Researcher: The target is a MafI family immunity protein from an unclassified Mycobacterium, possibly just one domain of it: MSLLERLAEMLRLFEGRVPERDIAIAREFLDVGEYGVALEQLTYALTEYEAVPLRTSERAELLDLAHTMGIERSVEQIGDCPPYSDEQ

The starting design is an 84-residue minibinder: MEELVKILMRVLLRRFRVAVTAEEAREALALYPGGDEEAALEVLGADLSEEELREVFEAVREEFGGDVDSEEFVRAIREYKRQQ

Where do they meet?

Modeller: Every structure and binding effect here is a prediction, and none comes from a measurement. The site is mostly helical. The binder's first helix lies along target F29, E34, V37, E40, Q41 and Y44, while its M1 rests on target E28 and V32. The loop after that helix and the start of the second helix reach target R21, I25, E28, Y44 and E48. Each variant is compared with the parent sequence, the best design up to that point.

Researcher: What does L13F do in the binder's first helix?

Modeller: It is predicted to weaken binding greatly. Leucine packs against target E40, Q41 and Y44, whereas the phenylalanine variant has no reliable bound arrangement. The larger, rigid ring may be hard to accommodate in this sequence.

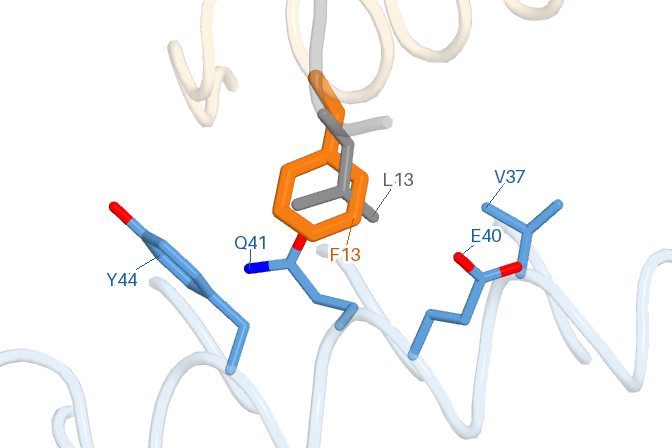
Binder replacement L13F near target V37, E40, Q41 and Y44, with the old side chain gray, the new one orange and target residues blue. Throughout, dashed lines are the polar contacts of just the one model drawn; the description keeps to bonds found in a majority of the models.

Researcher: And K6R, earlier in that helix?

Modeller: Expected affinity is essentially unchanged. Both side chains lie against target E34 and form a salt bridge with it, so either positive group seems to serve. The parent sequence keeps lysine.

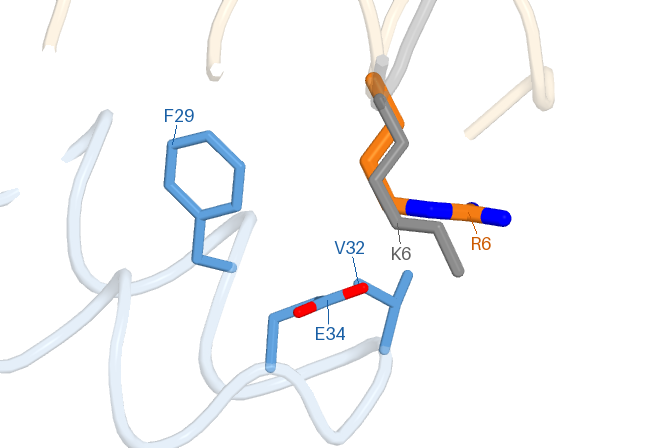
K6R beside target F29, V32 and E34.

Researcher: How about K6E, L13K and R17P together?

Modeller: A large reduction in affinity is expected, and the binder's placement becomes uncertain. K6E puts a negative charge by target E34, L13K brings charge into a packed position, and proline in the loop cannot keep R17's salt bridge to target E48. Any of these could contribute.

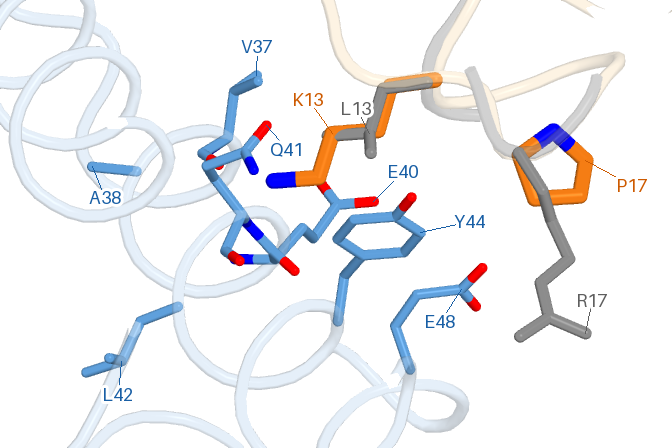
L13K and R17P overlaid on the parent's pose, with target V37, E40, Q41, Y44 and E48.

Researcher: What about M9R, L13T and R17W?

Modeller: This variant is predicted to bind far more weakly, with no dependable pose. In the parent, M9 packs on target F29. Arginine changes that contact's character, threonine offers less nonpolar surface than L13, and tryptophan removes R17's charge. Their effects cannot be separated.

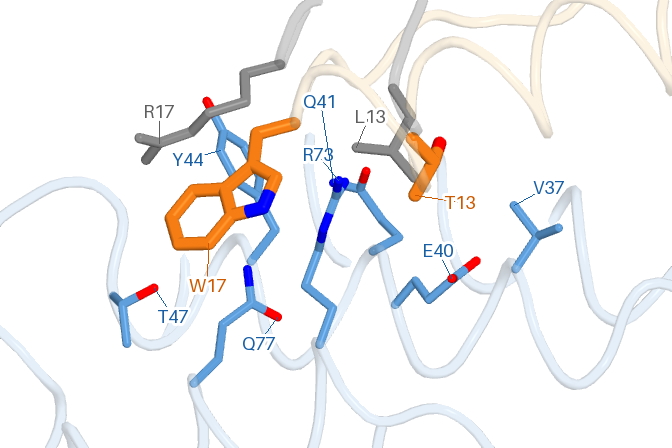
L13T and R17W among target V37, E40, Q41, Y44, T47, R73 and Q77.

Researcher: Suppose L13F is paired with E24G.

Modeller: The pair is expected to reduce affinity sharply, and no clear docking emerges. Glycine gives up the salt bridge from binder E24 to target R21 and may loosen the second helix. However, L13F alone has a similar outcome, so this says little about E24.

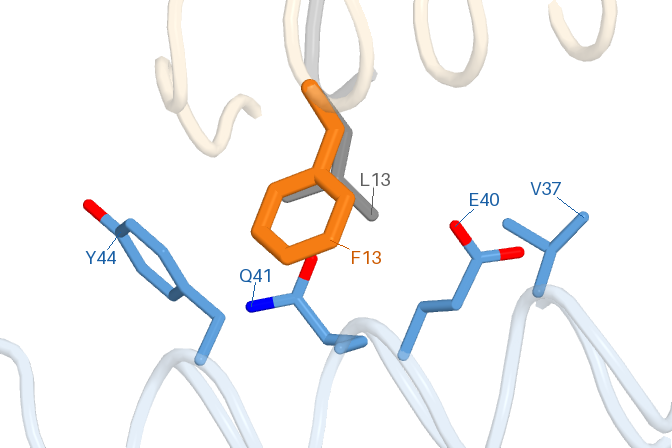
L13F superimposed on the parent's pose, near target V37, E40, Q41 and Y44.

Researcher: What happens with M9K alone?

Modeller: It is predicted to strengthen binding. Like methionine, lysine packs on target F29, but it also forms a salt bridge with target E28. It probably suits this spot because its hydrocarbon stem can cover the ring while its charged tip reaches the acid. K9 joins the parent sequence.

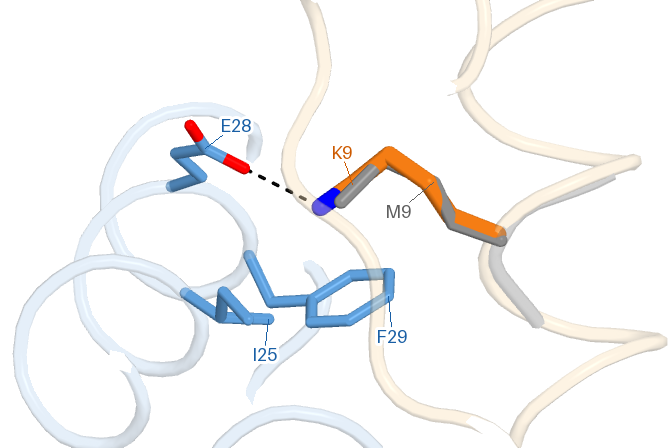
M9K with target I25, E28 and F29.

Researcher: On that parent, what do K6R and F64Y do?

Modeller: Together they are predicted to weaken binding substantially. Here K6 packs on target V32 and pairs with target E34; arginine still touches E34 but loses both the salt bridge and the V32 contact. Position 64, in the binder's fourth helix, has no steady target contact with either ring. Since K6R was neutral earlier, the added hydroxyl may disturb the binder's fold, but it is not tested alone.

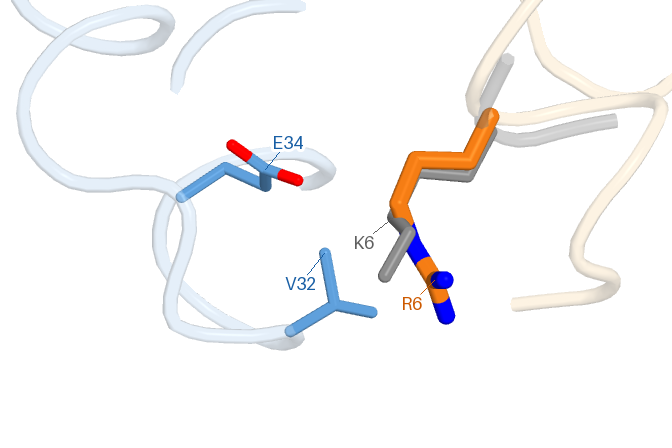
K6R next to target V32 and E34.

Researcher: What of T21D, A22R and E24L, where the binder's loop enters its second helix?

Modeller: Expected affinity falls steeply, and the complex cannot be modelled with confidence. In the parent, T21 packs on target I25, the A22 backbone hydrogen-bonds to target E28, and E24 pairs with target R21. The replacements put charge beside a nonpolar residue, add bulk at a close approach and remove an ion pair, all plausible costs.

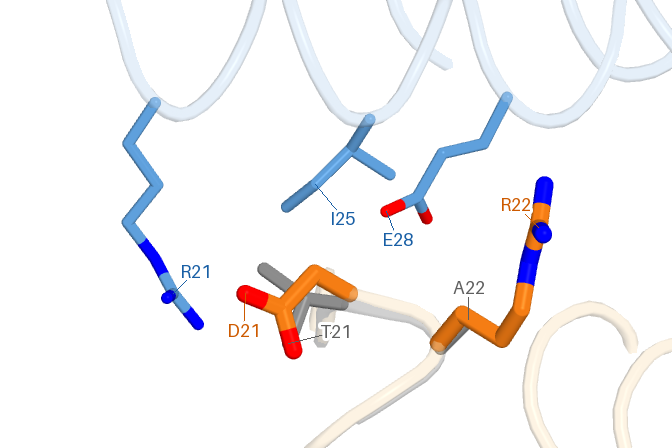
T21D and A22R laid onto the parent's pose, with target R21, I25 and E28.

Researcher: And K9Y, R14I and R17H?

Modeller: They are expected to reduce affinity greatly, leaving the pose unresolved. The original binder residues form salt bridges with target E28, E40 and E48, respectively, and R14 also has a backbone hydrogen bond with target R73. Stripping so much positive charge from opposite an acidic surface is a likely cause.

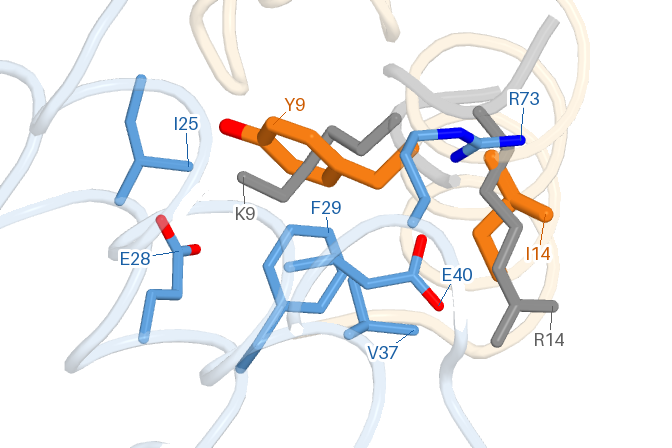
K9Y and R14I amid target I25, E28, F29, V37, E40 and R73.

Researcher: How do M1I, R10L and R17E fare?

Modeller: Binding is predicted to weaken severely, without a trustworthy pose. Branched isoleucine may fit target E28 and V32 differently from M1. Leucine could preserve R10's packing on target V37, but not its salt bridge to target E34. R17E might relieve repulsion from nearby target R73, yet would introduce repulsion from target E48.

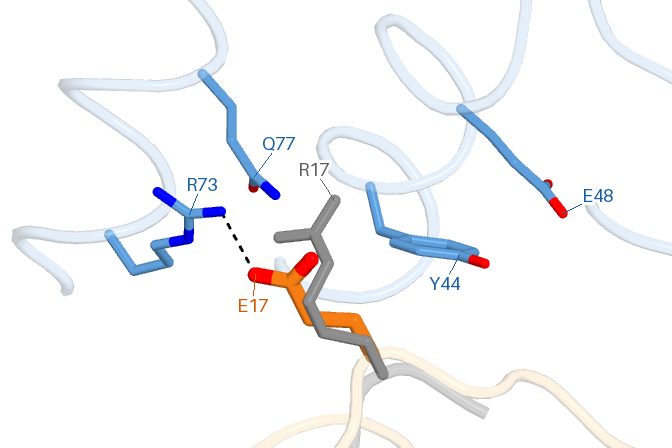
R17E near target Y44, E48, R73 and Q77.

Researcher: What about M1Q with A22S?

Modeller: That is expected to reduce affinity. Serine keeps the backbone hydrogen bond to target E28 and adds another bond to it, but glutamine loses methionine's packing on target E28 and V32. The lost packing may outweigh the new bond, though neither replacement is isolated.

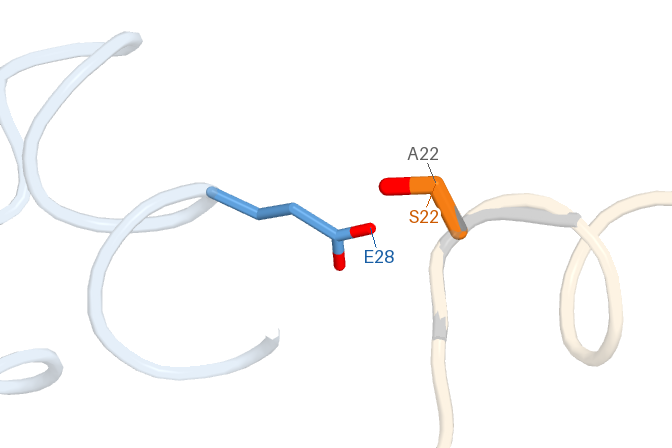
A22S beside target E28.

Researcher: Consider E2S, K6R and L13F together.

Modeller: This combination is expected to enhance affinity, and all three enter the parent sequence. Binder position 2 has no steady target contact before or after. R6 keeps the salt bridge to target E34 and packs on both V32 and E34. F13 meets target E40, Q41 and Y44 as leucine did, while binder R17 trades its salt bridge with target E48 for packing on Y44.

Phenylalanine's broader face may improve packing, but the contacts do not explain why it is accommodated now and not earlier. K9, S2 and R6 all differ from the earlier L13F variants, so context appears to matter, and no single replacement earns the credit.

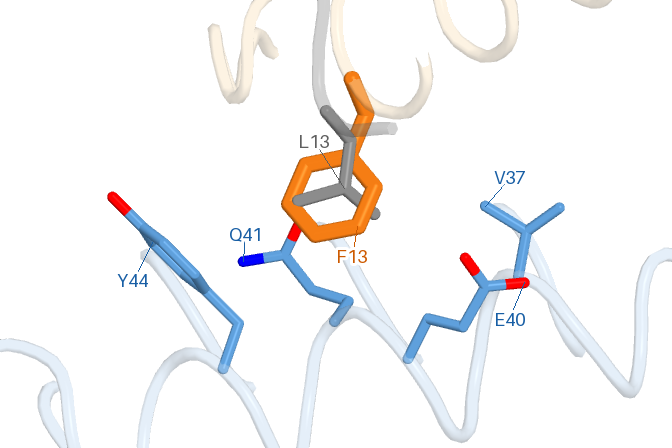
L13F with target V37, E40, Q41 and Y44.

Researcher: What follows from R6T, V20K and T21P?

Modeller: Much weaker binding is predicted, with no settled placement. Threonine is short and uncharged, so it cannot reproduce R6's salt bridge to target E34. Binder V20 only grazes target R21, I25 and E28, but lysine there could be repelled by R21. Proline may reshape the loop where binder T21 meets target I25.

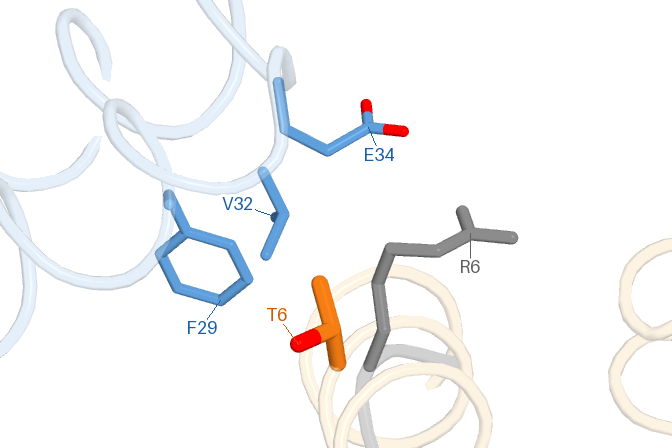
R6T near target F29, V32 and E34.

Researcher: And K9N with F13H?

Modeller: The pair is expected to reduce affinity heavily, and the docking is uncertain. Asparagine lacks lysine's reach and charge for target F29 and E28. Histidine retains a ring, but a smaller, more polar one that may pack less well against target E40, Q41 and Y44.

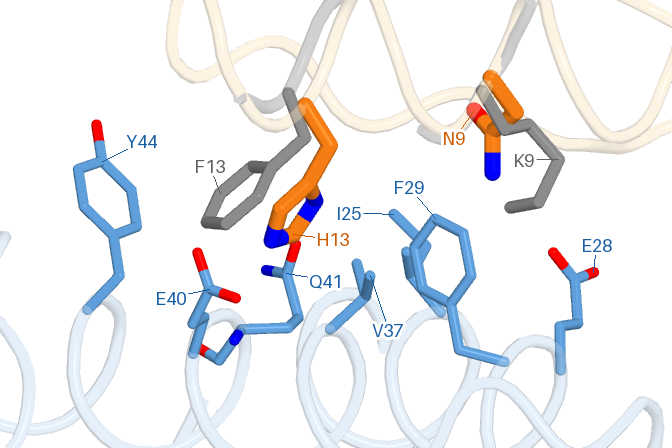
F13H and K9N overlaid on the parent's pose, with target I25, E28, F29, V37, E40, Q41 and Y44.

Researcher: What do P33A and A39G do in the binder's second and third helices?

Modeller: They are predicted to strengthen binding, and both are carried into the parent sequence. Neither position steadily touches the target before or after, and binder T21 loses its packing on target I25, so contacts do not explain the gain. Alanine suits a helix better than proline, which suggests an effect on the fold, but the glycine could matter too.

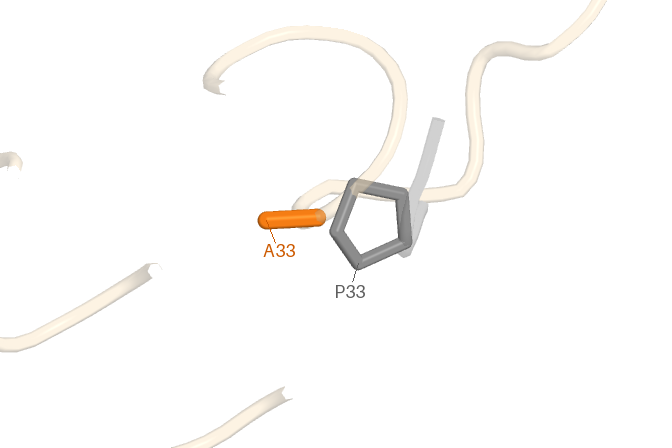
P33A in the binder, with no target residue close enough to be drawn.

Researcher: How about K9Y with A22K?

Modeller: A large loss of affinity is expected, and no credible pose remains. Tyrosine might pack on target F29 but cannot form K9's salt bridge to target E28. Lysine at binder position 22 could attract E28, yet its bulk may disrupt the backbone hydrogen bond there.

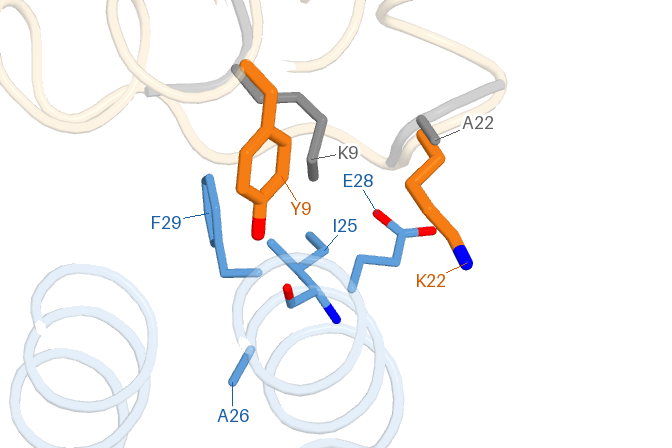
K9Y and A22K superimposed on the parent's pose, near target I25, A26, E28 and F29.

Researcher: What about F13L, R26K and E72D?

Modeller: This variant is predicted to weaken binding. Leucine still packs on target E40, Q41 and Y44. Binder R17 leaves target Y44 and regains its salt bridge to E48, while binder R14 and A19 gain packing on target E40 and Y44, respectively. More contacts evidently need not mean a better prediction. The result fits a preference for phenylalanine in this background, although binder positions 26 and 72, without steady target contacts, could act indirectly.

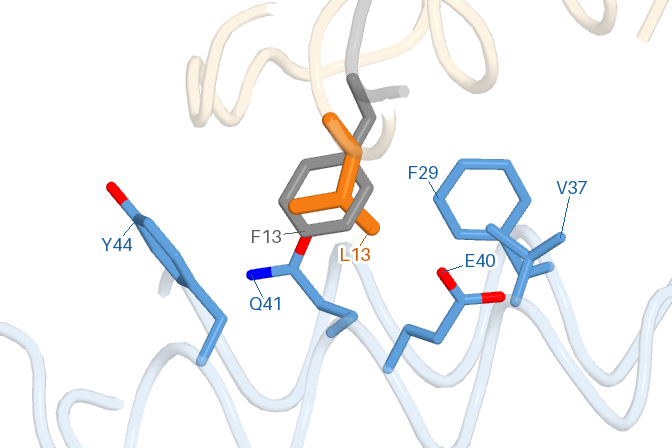
F13L among target F29, V37, E40, Q41 and Y44.

Researcher: And F13Y alone?

Modeller: It is expected to reduce affinity drastically, with no reliable bound arrangement. Tyrosine adds only a hydroxyl to the ring that packs on target E40, Q41 and Y44. That group may lack room or a hydrogen-bonding partner.

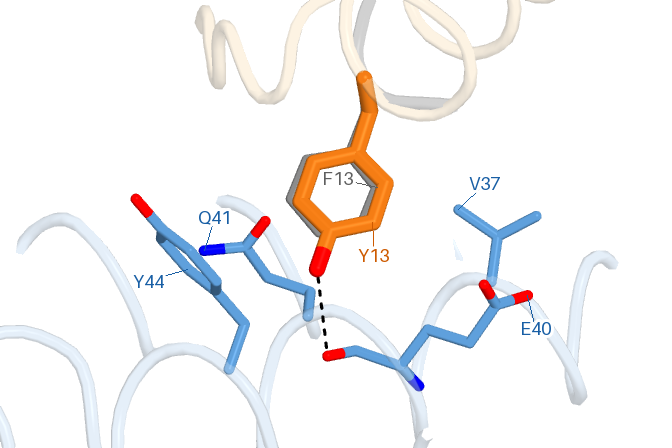
F13Y beside target V37, E40, Q41 and Y44.

Researcher: Which design comes out best overall?

Modeller: The one carrying E2S, K6R, M9K, L13F, P33A and A39G. It is predicted to bind far more strongly than the start, with a confidently modelled interface. Its sequence is: MSELVRILKRVLFRRFRVAVTAEEAREALALYAGGDEEGALEVLGADLSEEELREVFEAVREEFGGDVDSEEFVRAIREYKRQQ

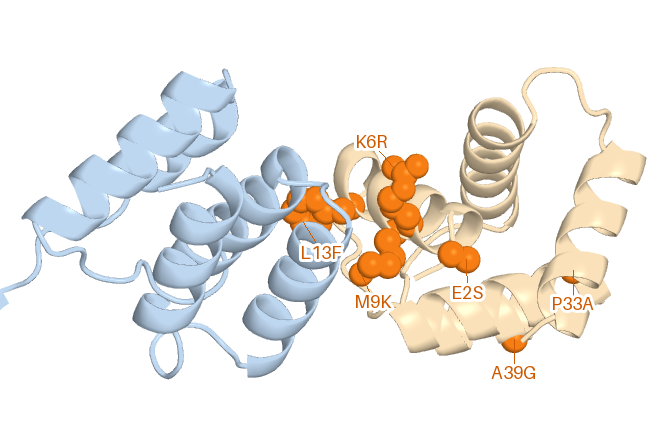
The whole final complex, with the target pale blue, the binder pale orange and side chains that differ from the start as orange spheres.

Researcher: So what does this target want from a binder?

Modeller: The predictions favor a helix of long, positive side chains that combine packing with salt bridges. Binder K9 covers target F29 and pairs with E28, the clearest single gain. R6 and R10 pair with target E34 while packing on V32 and V37, respectively, and R14 pairs with target E40. Position 13 favors a nonpolar side chain against target E40, Q41 and Y44: phenylalanine in the final context, but leucine in the starting one.

Around that helix, the favored design has M1 on target E28 and V32, R17 on target Y44, and an acidic E24 opposite target R21. The backbones of A19 and a small A22 hydrogen-bond to target R21 and E28, respectively.

The predictions argue against tyrosine at binder position 13. With less certainty, because the replacements come in groups, they also disfavor other polar residues there, loss of the positive charges facing the target's glutamates, and bulky residues or proline at positions 21 and 22.